# Mutational analysis of a nanobody against a Eubacteriales RNA-binding protein

The nanobody covers a surface made up of the target's N-terminal loop, two stretches of β-strand, a central loop and a helical region toward the C terminus. The target is an RNA-binding protein from Eubacteriales, possibly a single domain of it, and the binder is a 123-residue VHH. All structures and effects on binding come from a computational model, not from measurement.

Target sequence: MSFQRGCVVRSTAGRDKGRLLAVTAVTSNGVEVCDGKERKLLRPKIKNPKHLEPTSLRVTQEELAFDSRLRRALRRLEDETASL

Starting nanobody: QVQLVESGGGLVQAGGSLRLSCAASGSIAGFEQLGWYRQAPGKERELVAAIILDGKIVYADSVKGRFTISRDNAKNTVYLQMNSLKPEDTAVYYCNFLESIDDGGGFYTAKYWGKGTPVTVSS

Backbone model:
Amino acid sequence: MSFQRGCVVRSTAGRDKGRLLAVTAVTSNGVEVCDGKERKLLRPKIKNPKHLEPTSLRVTQEELAFDSRLRRALRRLEDETASL
Amino acid sequence: QVQLVESGGGLVQAGGSLRLSCAASGSIAGFEQLGWYRQAPGKERELVAAIILDGKIVYADSVKGRFTISRDNAKNTVYLQMNSLKPEDTAVYYCNFLESIDDGGGFYTAKYWGKGTPVTVSS
């Protein structure tokens, strides 16, 4: 399963373990992830793909354009996931 | 590799207009995002406007209605028309393009940044 921009993933390791994050880029150095809060879009965290669990969730490209929109989108998705 | 060169910045009085250009050294057709960012002194760089996949356009709330982003694929150039300029629009303006590359083994994102063009809006 490959990662790409717009995918939502769950961290499986580190300080952000268990959090939903949006993939903003896939590079040779790893997968760039953001939450629009601690990991803002212009300062993503680079994570090893082994530490990311893919989900079926997505954010829109419009939601990936601004930190505030991304933060709200991920909060909504966290809430929806908790209800299931 | 795509290189980006911004132009059109300068000094302008409040209420005035400027048109910024971002010329790319190669084709920009099919790019996932074509965007303008700005960074004012002492502040974080922020997205101002972008053209996204399928031609959809987004603007920061602070510039909506005053700024217009557009593209000319034949010239590999993206423009930012800035009208009704305010002193708080003073910043270095950067273009940033994202290209999605399918190399057969995965989807990779290439990021291209220009060196920036300064804009000063005097009161």

Numbering is sequential along each chain and follows no antibody scheme. Both chains have an E32.

In the starting complex, CDR3 lies along a target strand. Binder T109 pairs with the backbone of target V26, Y108 rests on V26 and T27, F107 meets Q4, and K111 forms a salt bridge with target E32. CDR1 residues E32 and Q33 engage target R5. In CDR2, I52, K56 and V58 gather around target Q61, E62 and F66. Framework residue L47 contacts target A65 and F66, while Y37, R45 and W113 surround target L42.

Mutations are always in the binder. Each variant is made from and compared with the running best, initially the starting nanobody.

## Variant 1: L98→A, Y108→W, K111→Y

With L98→A, Y108→W and K111→Y in CDR3, predicted affinity falls sharply. The model cannot place this variant reliably, so its contacts are unknown. Beforehand, L98 grazes target R5, Y108 lies on V26 and T27, and K111 pairs with target E32. Tyrosine cannot supply the charge for that salt bridge, but no single mutation can be blamed.

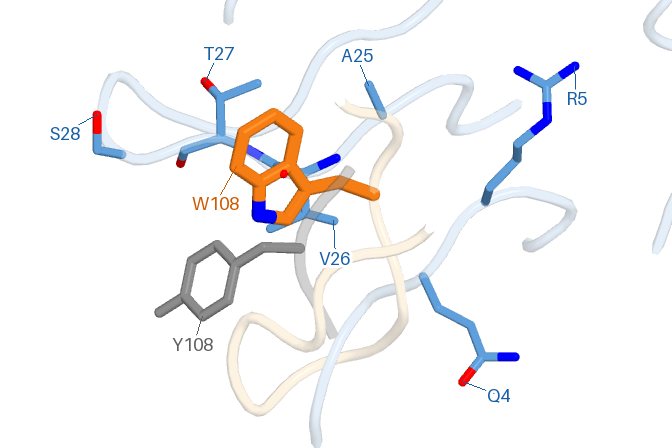
Y108→W near target Q4, R5 and A25 to S28, laid onto the earlier design's pose, with the old side chain gray, the new one orange and target residues blue. Only one of the repeated predictions is pictured each time, with dashes for its possible hydrogen bonds; a bond that most other predictions lack is treated as absent in the text.

## Variant 2: G106→Q

G106→Q in CDR3 increases predicted affinity. The glycine has no stable contact, whereas glutamine hydrogen-bonds to the backbone of target F3. Its long, polar side chain suits an accessible stretch of main chain, and this added tie to the N-terminal loop may explain the gain. The variant becomes the running best.

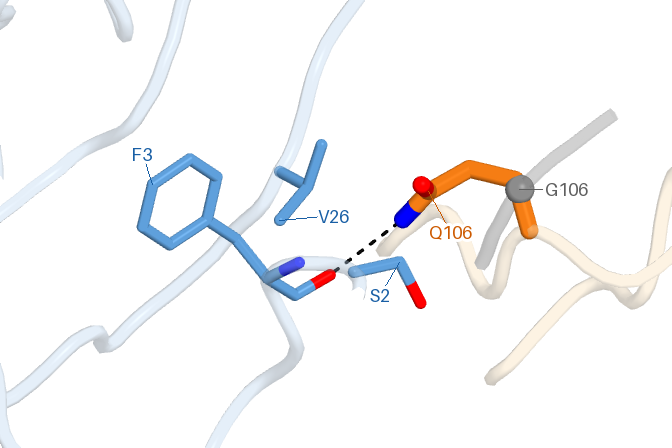
G106→Q with target S2, F3 and V26.

## Variant 3: E32→D

Computed binding goes down with E32→D in CDR1. In the running best, binder E32 lies against target R5 and hydrogen-bonds to Q61. Aspartate keeps the charge but is a methylene shorter, and it only brushes R5 and misses Q61. The lost reach probably outweighs a hydrogen bond gained between binder T109 and the target V26 backbone.

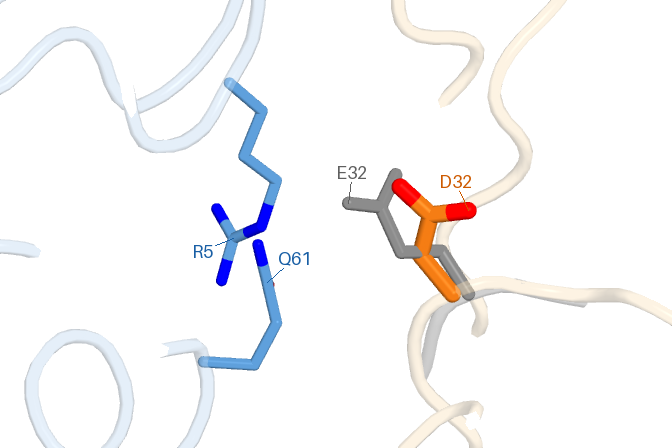
Binder E32→D with target R5 and Q61.

## Variant 4: L98→M

L98→M in CDR3 makes the nanobody less likely to bind, by the model. Both side chains make only glancing contact with target R5, and binder T109 gains its side-chain hydrogen bond to V26. These contacts do not explain the decrease, although a flexible, unbranched side chain may support the base of CDR3 less well.

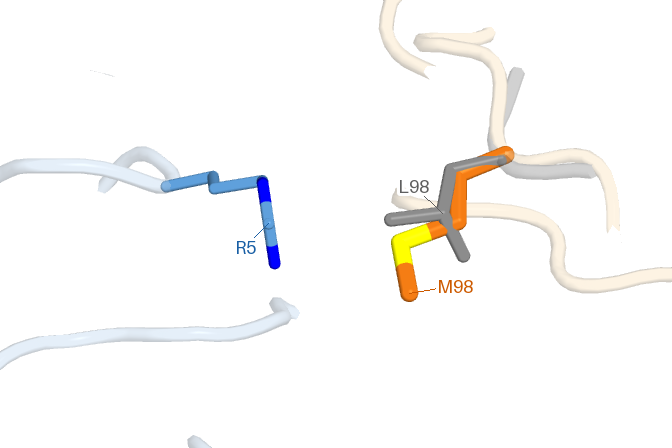
L98→M beside target R5.

## Variant 5: L98→Y, F107→L, Y108→L

The CDR3 combination L98→Y, F107→L and Y108→L is predicted to be severely damaging. Y98 sits more fully on target R5, and L108 still covers V26 and T27. However, L107 only skims Q4 and V26, where phenylalanine rested on Q4, and binder Q106 loses its bond to F3. The hold on the N-terminal loop seems to loosen, though the individual contributions are unresolved.

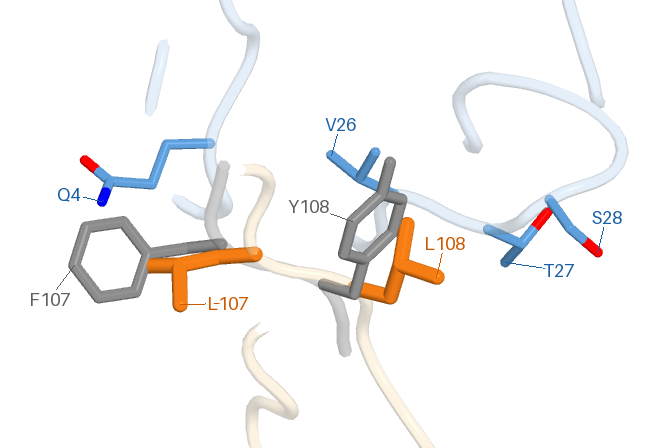
Y108→L and F107→L with target Q4, V26, T27 and S28.

## Variant 6: E32→Y, V58→F, Y59→D

Predicted affinity drops steeply when E32→Y in CDR1 is joined by V58→F and Y59→D in CDR2. Y32 packs against and hydrogen-bonds to target R5 but gives up Q61. F58 adds Q61 to valine's contacts with E62 and F66. Target R69 gains a hydrogen bond from the D59 backbone and a salt bridge with binder D61.

Against this, binder K56 loses its salt bridge to E62, A60 leaves F66, and F107 leaves Q4. The larger rings may shift the nanobody, trading established contacts for less useful ones.

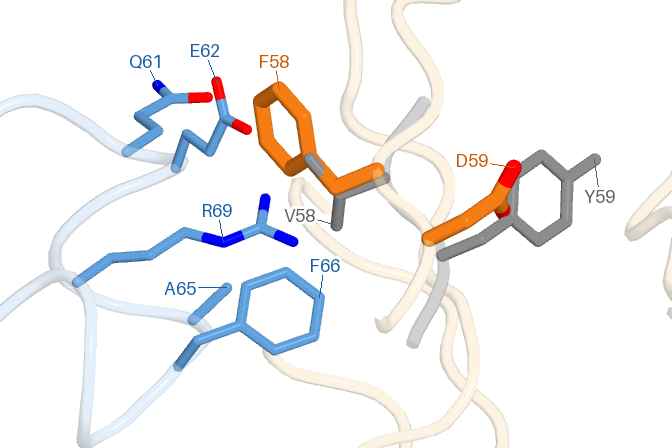
V58→F and Y59→D with target Q61, E62, A65, F66 and R69.

## Variant 7: L53→G

L53→G in CDR2 is predicted to be tolerated, with essentially no change in binding. Neither residue holds a lasting contact with the target, which probably explains why the side chain is dispensable. The running best keeps leucine.

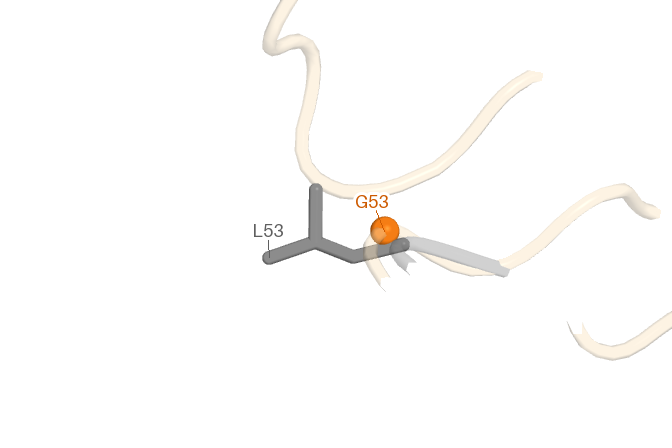
L53→G, with no target residue close enough to be drawn.

## Variant 8: I57→T

Computed binding stays about level with I57→T in CDR2. Neither isoleucine nor the more polar threonine engages the target consistently. A hydrogen bond appears between the binder L53 backbone and target Q61 without evident benefit, and the mutation is not carried forward.

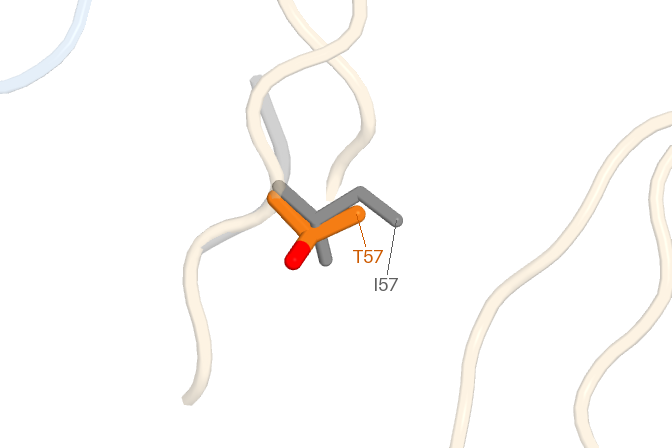
I57→T, with no target residue within drawing range.

## Variant 9: L98→Y

On its own, L98→Y causes a large decrease in predicted affinity. Tyrosine makes fuller contact with target R5 than leucine does, and binder T109 gains its side-chain bond to V26, so the contacts do not account for the loss. An aromatic ring may fit poorly at the base of CDR3. This mutation could explain much of the result for variant 5.

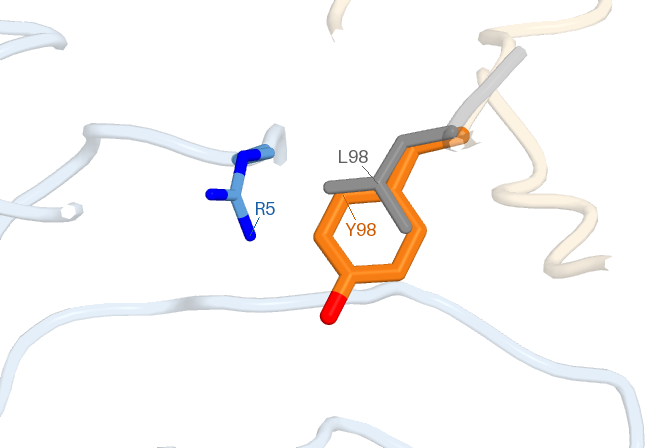
L98→Y beside target R5.

## Variant 10: E32→D, S100→T, F107→G

Predicted affinity decreases with E32→D in CDR1 plus S100→T and F107→G in CDR3. D32 again loses target Q61 and most of its contact with R5, while position 100 stays clear of the target. Removing the F107 ring forfeits the packing on Q4, although binder Q106 settles against V26. Because E32→D is unfavorable alone, the cost of the missing ring is uncertain.

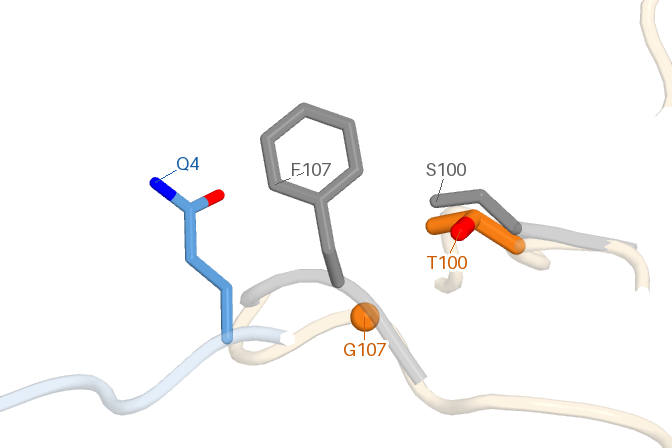
F107→G and S100→T with target Q4.

## Variant 11: G105→R, Q106→W, T109→Q

A variant carrying G105→R, Q106→W and T109→Q in CDR3 is less likely to bind, by the model. Neither R105 nor W106 finds a stable partner, so a faint contact with target S2 and the hydrogen bond to F3 disappear. Q109 preserves the A25 contact and the V26 backbone pairing, and adds a side-chain bond to V26, but binder Y108 slips off T27. The losses at F3 and T27 are plausible causes.

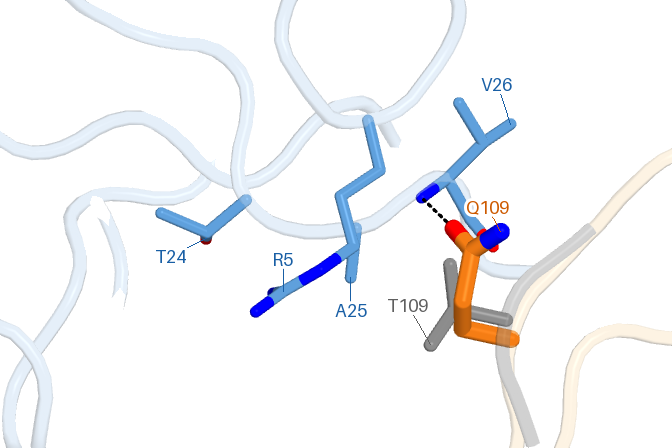
T109→Q with target R5, T24, A25 and V26.

## Variant 12: T109→W

Computed binding goes down markedly with T109→W. The indole lies against target R5 and A25, but the main-chain pairing with V26 is gone. Binder Q106 also releases F3, and F107 releases Q4. New contacts with target R69 and S28 do not compensate. Tryptophan appears to push CDR3 out of its alignment with the target strand.

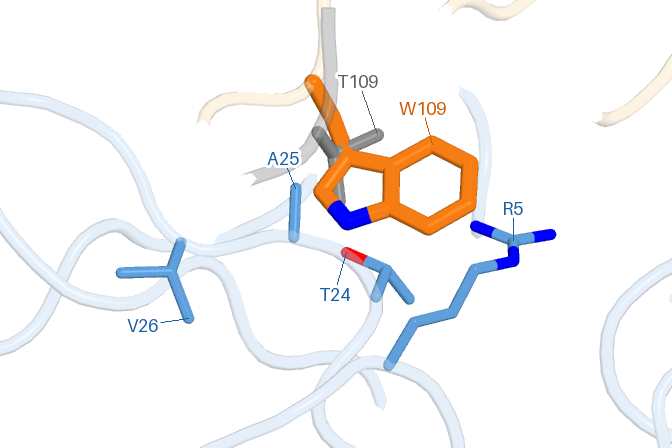
T109→W with target R5, T24, A25 and V26.

## Variant 13: K56→R, Y108→V, T109→S

Together, K56→R in CDR2 and Y108→V and T109→S in CDR3 lower predicted affinity greatly. R56 retains the salt bridge with target E62, and S109 retains the A25 contact and V26 pairing. The clearest loss is at position 108, where valine hardly reaches V26 and T27. This strand surface may need a larger side chain, though the mutation is not tested alone.

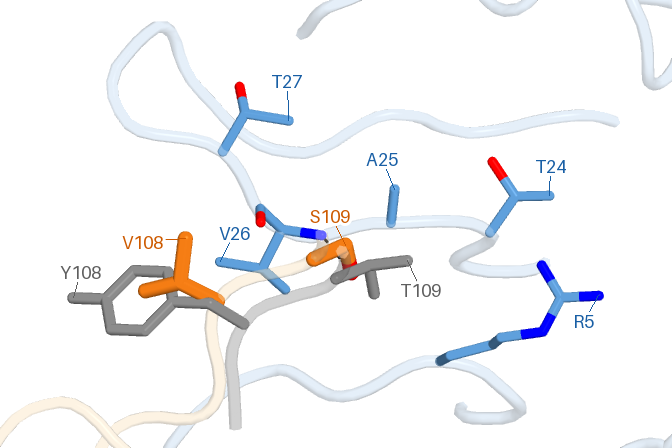
T109→S and Y108→V with target R5 and T24 to T27.

## Variant 14: E32→G, L98→Y, Y108→L

The model predicts heavy damage from E32→G in CDR1 combined with L98→Y and Y108→L in CDR3. Glycine abandons target R5 and Q61, L108 keeps V26 but loses T27, and binder Q106 no longer bonds to F3. Y98 again lies against R5. Since that tyrosine is strongly unfavorable by itself, the share of the other mutations is unclear.

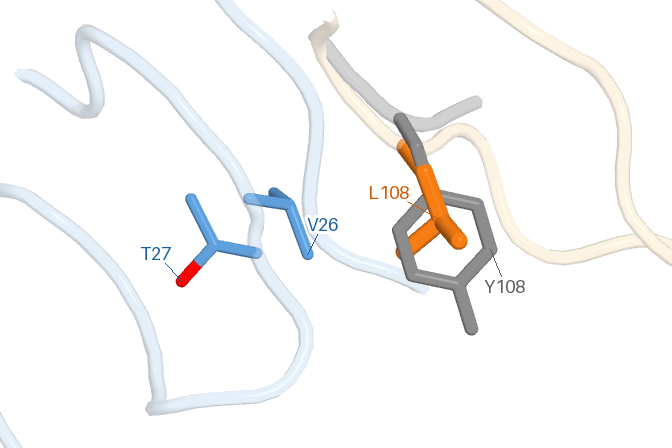
Y108→L with target V26 and T27.

## Variant 15: G105→N, Y108→W, T109→Y

The CDR3 set G105→N, Y108→W and T109→Y is predicted to be tolerated, leaving binding about the same. N105 grazes target S2 as glycine does, and W108 covers V26 and T27. Y109 contacts R5, A25 and V26 and hydrogen-bonds to the R5 backbone. Unlike W109, it keeps the main-chain pairing with V26, which suggests that bulk is acceptable here if that pairing survives. The running best is unchanged.

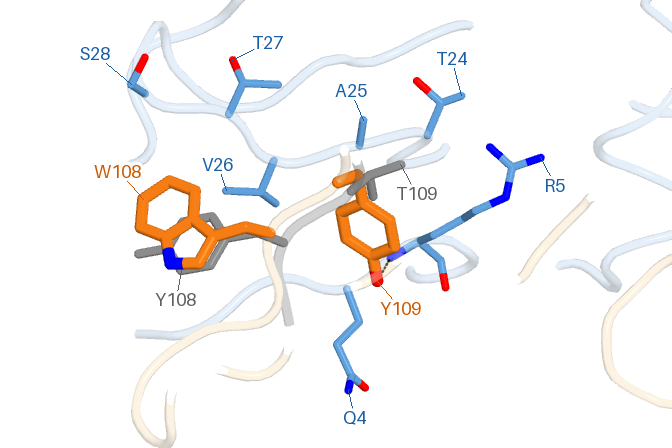
T109→Y and Y108→W with target Q4, R5 and T24 to S28.

## Variant 16: I52→M

I52→M in CDR2 has little effect on predicted affinity. Methionine rests on target Q61 as isoleucine does, so either nonpolar side chain seems adequate. Binder L98 makes firmer contact with R5, but the variant does not replace the running best.

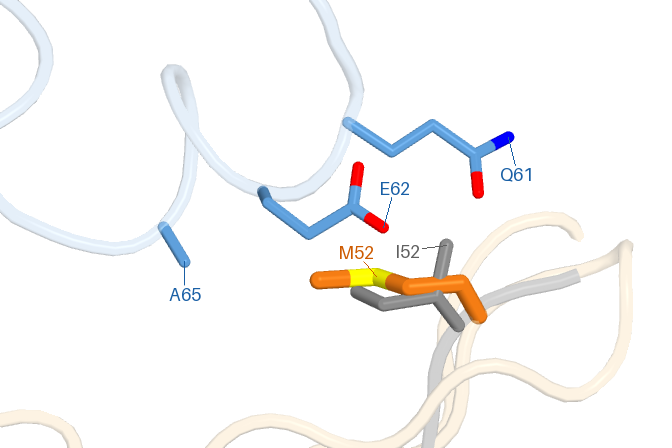
I52→M with target Q61, E62 and A65.

## Variant 17: E32→D, I52→L, L98→I

With E32→D, I52→L and L98→I, one in each CDR, predicted affinity rises. D32 loses the bond to target Q61 but now packs against R5, as does I98, where leucine only grazed it. L52 extends from Q61 to E62. Binder T109 gains its side-chain bond to V26, while Q106 loses its bond to F3.

Because E32→D alone is unfavorable, its effect is either offset or altered by its partners. Closer packing around R5 and E62 may be responsible, but neither I98 nor L52 can be credited separately. All three mutations pass into the new running best.

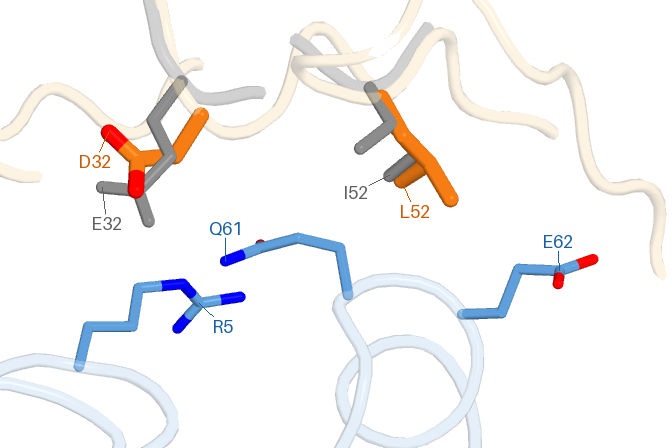
I52→L and binder E32→D with target R5, Q61 and E62.

## Variant 18: Q33→E

Q33→E in CDR1 makes binding far less likely, by the model, and no reliable complex emerges. The glutamine contacts target R5 and A65 only lightly. Glutamate is nearly the same shape but lacks the amide's hydrogen-bond donor and places a negative charge next to binder D32. That charge may be hard to accommodate, even near an arginine.

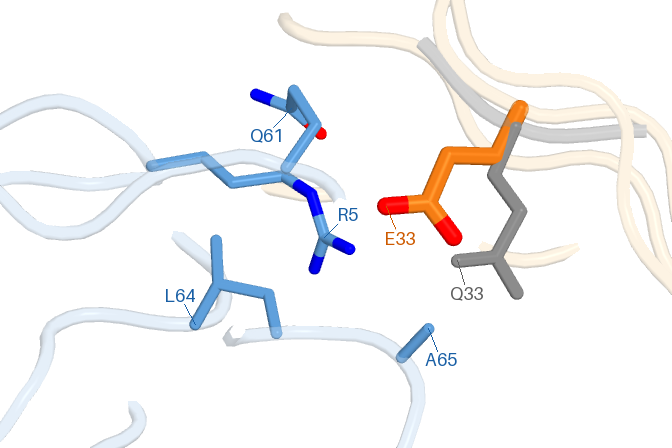
Q33→E with target R5, Q61, L64 and A65, laid onto the earlier design's pose.

## Variant 19: I57→T

On the updated running best, I57→T is predicted to be neutral. As before, neither side chain has a persistent contact with the target, and isoleucine is retained.

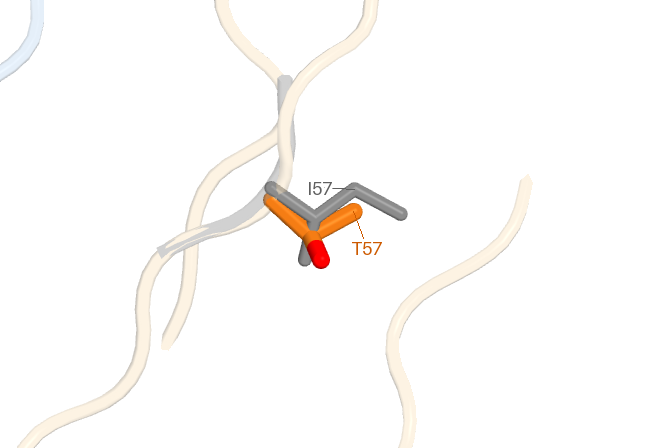
I57→T, with no target residue near enough to be shown.

## Overall best design

Variant 17 is the best design, carrying E32→D, I52→L, L98→I and G106→Q. Its predicted binding is far better than that of the starting nanobody, and its interface is modelled with confidence.

Final sequence: QVQLVESGGGLVQAGGSLRLSCAASGSIAGFDQLGWYRQAPGKERELVAAILLDGKIVYADSVKGRFTISRDNAKNTVYLQMNSLKPEDTAVYYCNFIESIDDGGQFYTAKYWGKGTPVTVSS

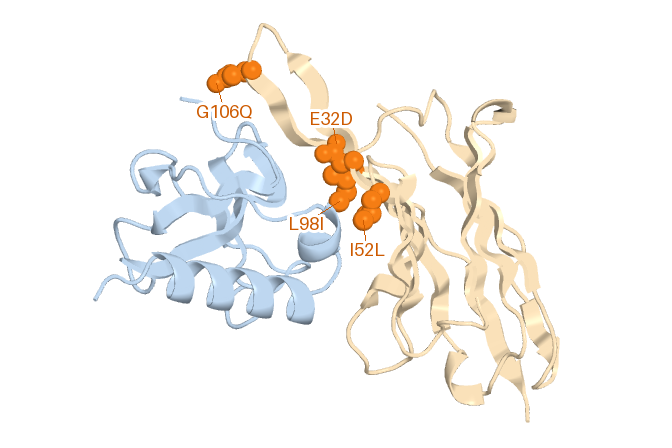
The whole final complex, with the target pale blue, the binder pale orange and side chains that differ from the start as orange spheres.

## What this target wants from a binder

The predictions favor a CDR3 that pairs its backbone with target V26 at binder position 109. Threonine does this while also contacting A25 and hydrogen-bonding through its side chain. A large aromatic residue at 108 covers V26 and T27, and F107 rests on Q4. Glutamine at 106 improves on glycine, although its bond to F3 does not persist in the final model.

Around target R5, the favored arrangement is an acidic residue at binder position 32, neutral glutamine at 33 and a branched aliphatic residue at 98. Aspartate at 32 is favored only alongside L52 and I98.

On the helical side, nonpolar binder residues L47, L52 and V58 cover target Q61, E62, A65 and F66, while framework Y37, R45 and W113 enclose target L42. Salt bridges join binder K56 to target E62, K111 to target E32, and E44 to target R43. Most of these positions are not varied alone, so their importance is inferred from the models. Binder positions 53 and 57 accept the substitutions tried.

The predictions argue against tyrosine or methionine at 98, glutamate at 33 and tryptophan at 109, and less certainly against small residues at 108. Extra contacts are not enough in themselves, particularly when they come at the expense of the backbone pairing with V26.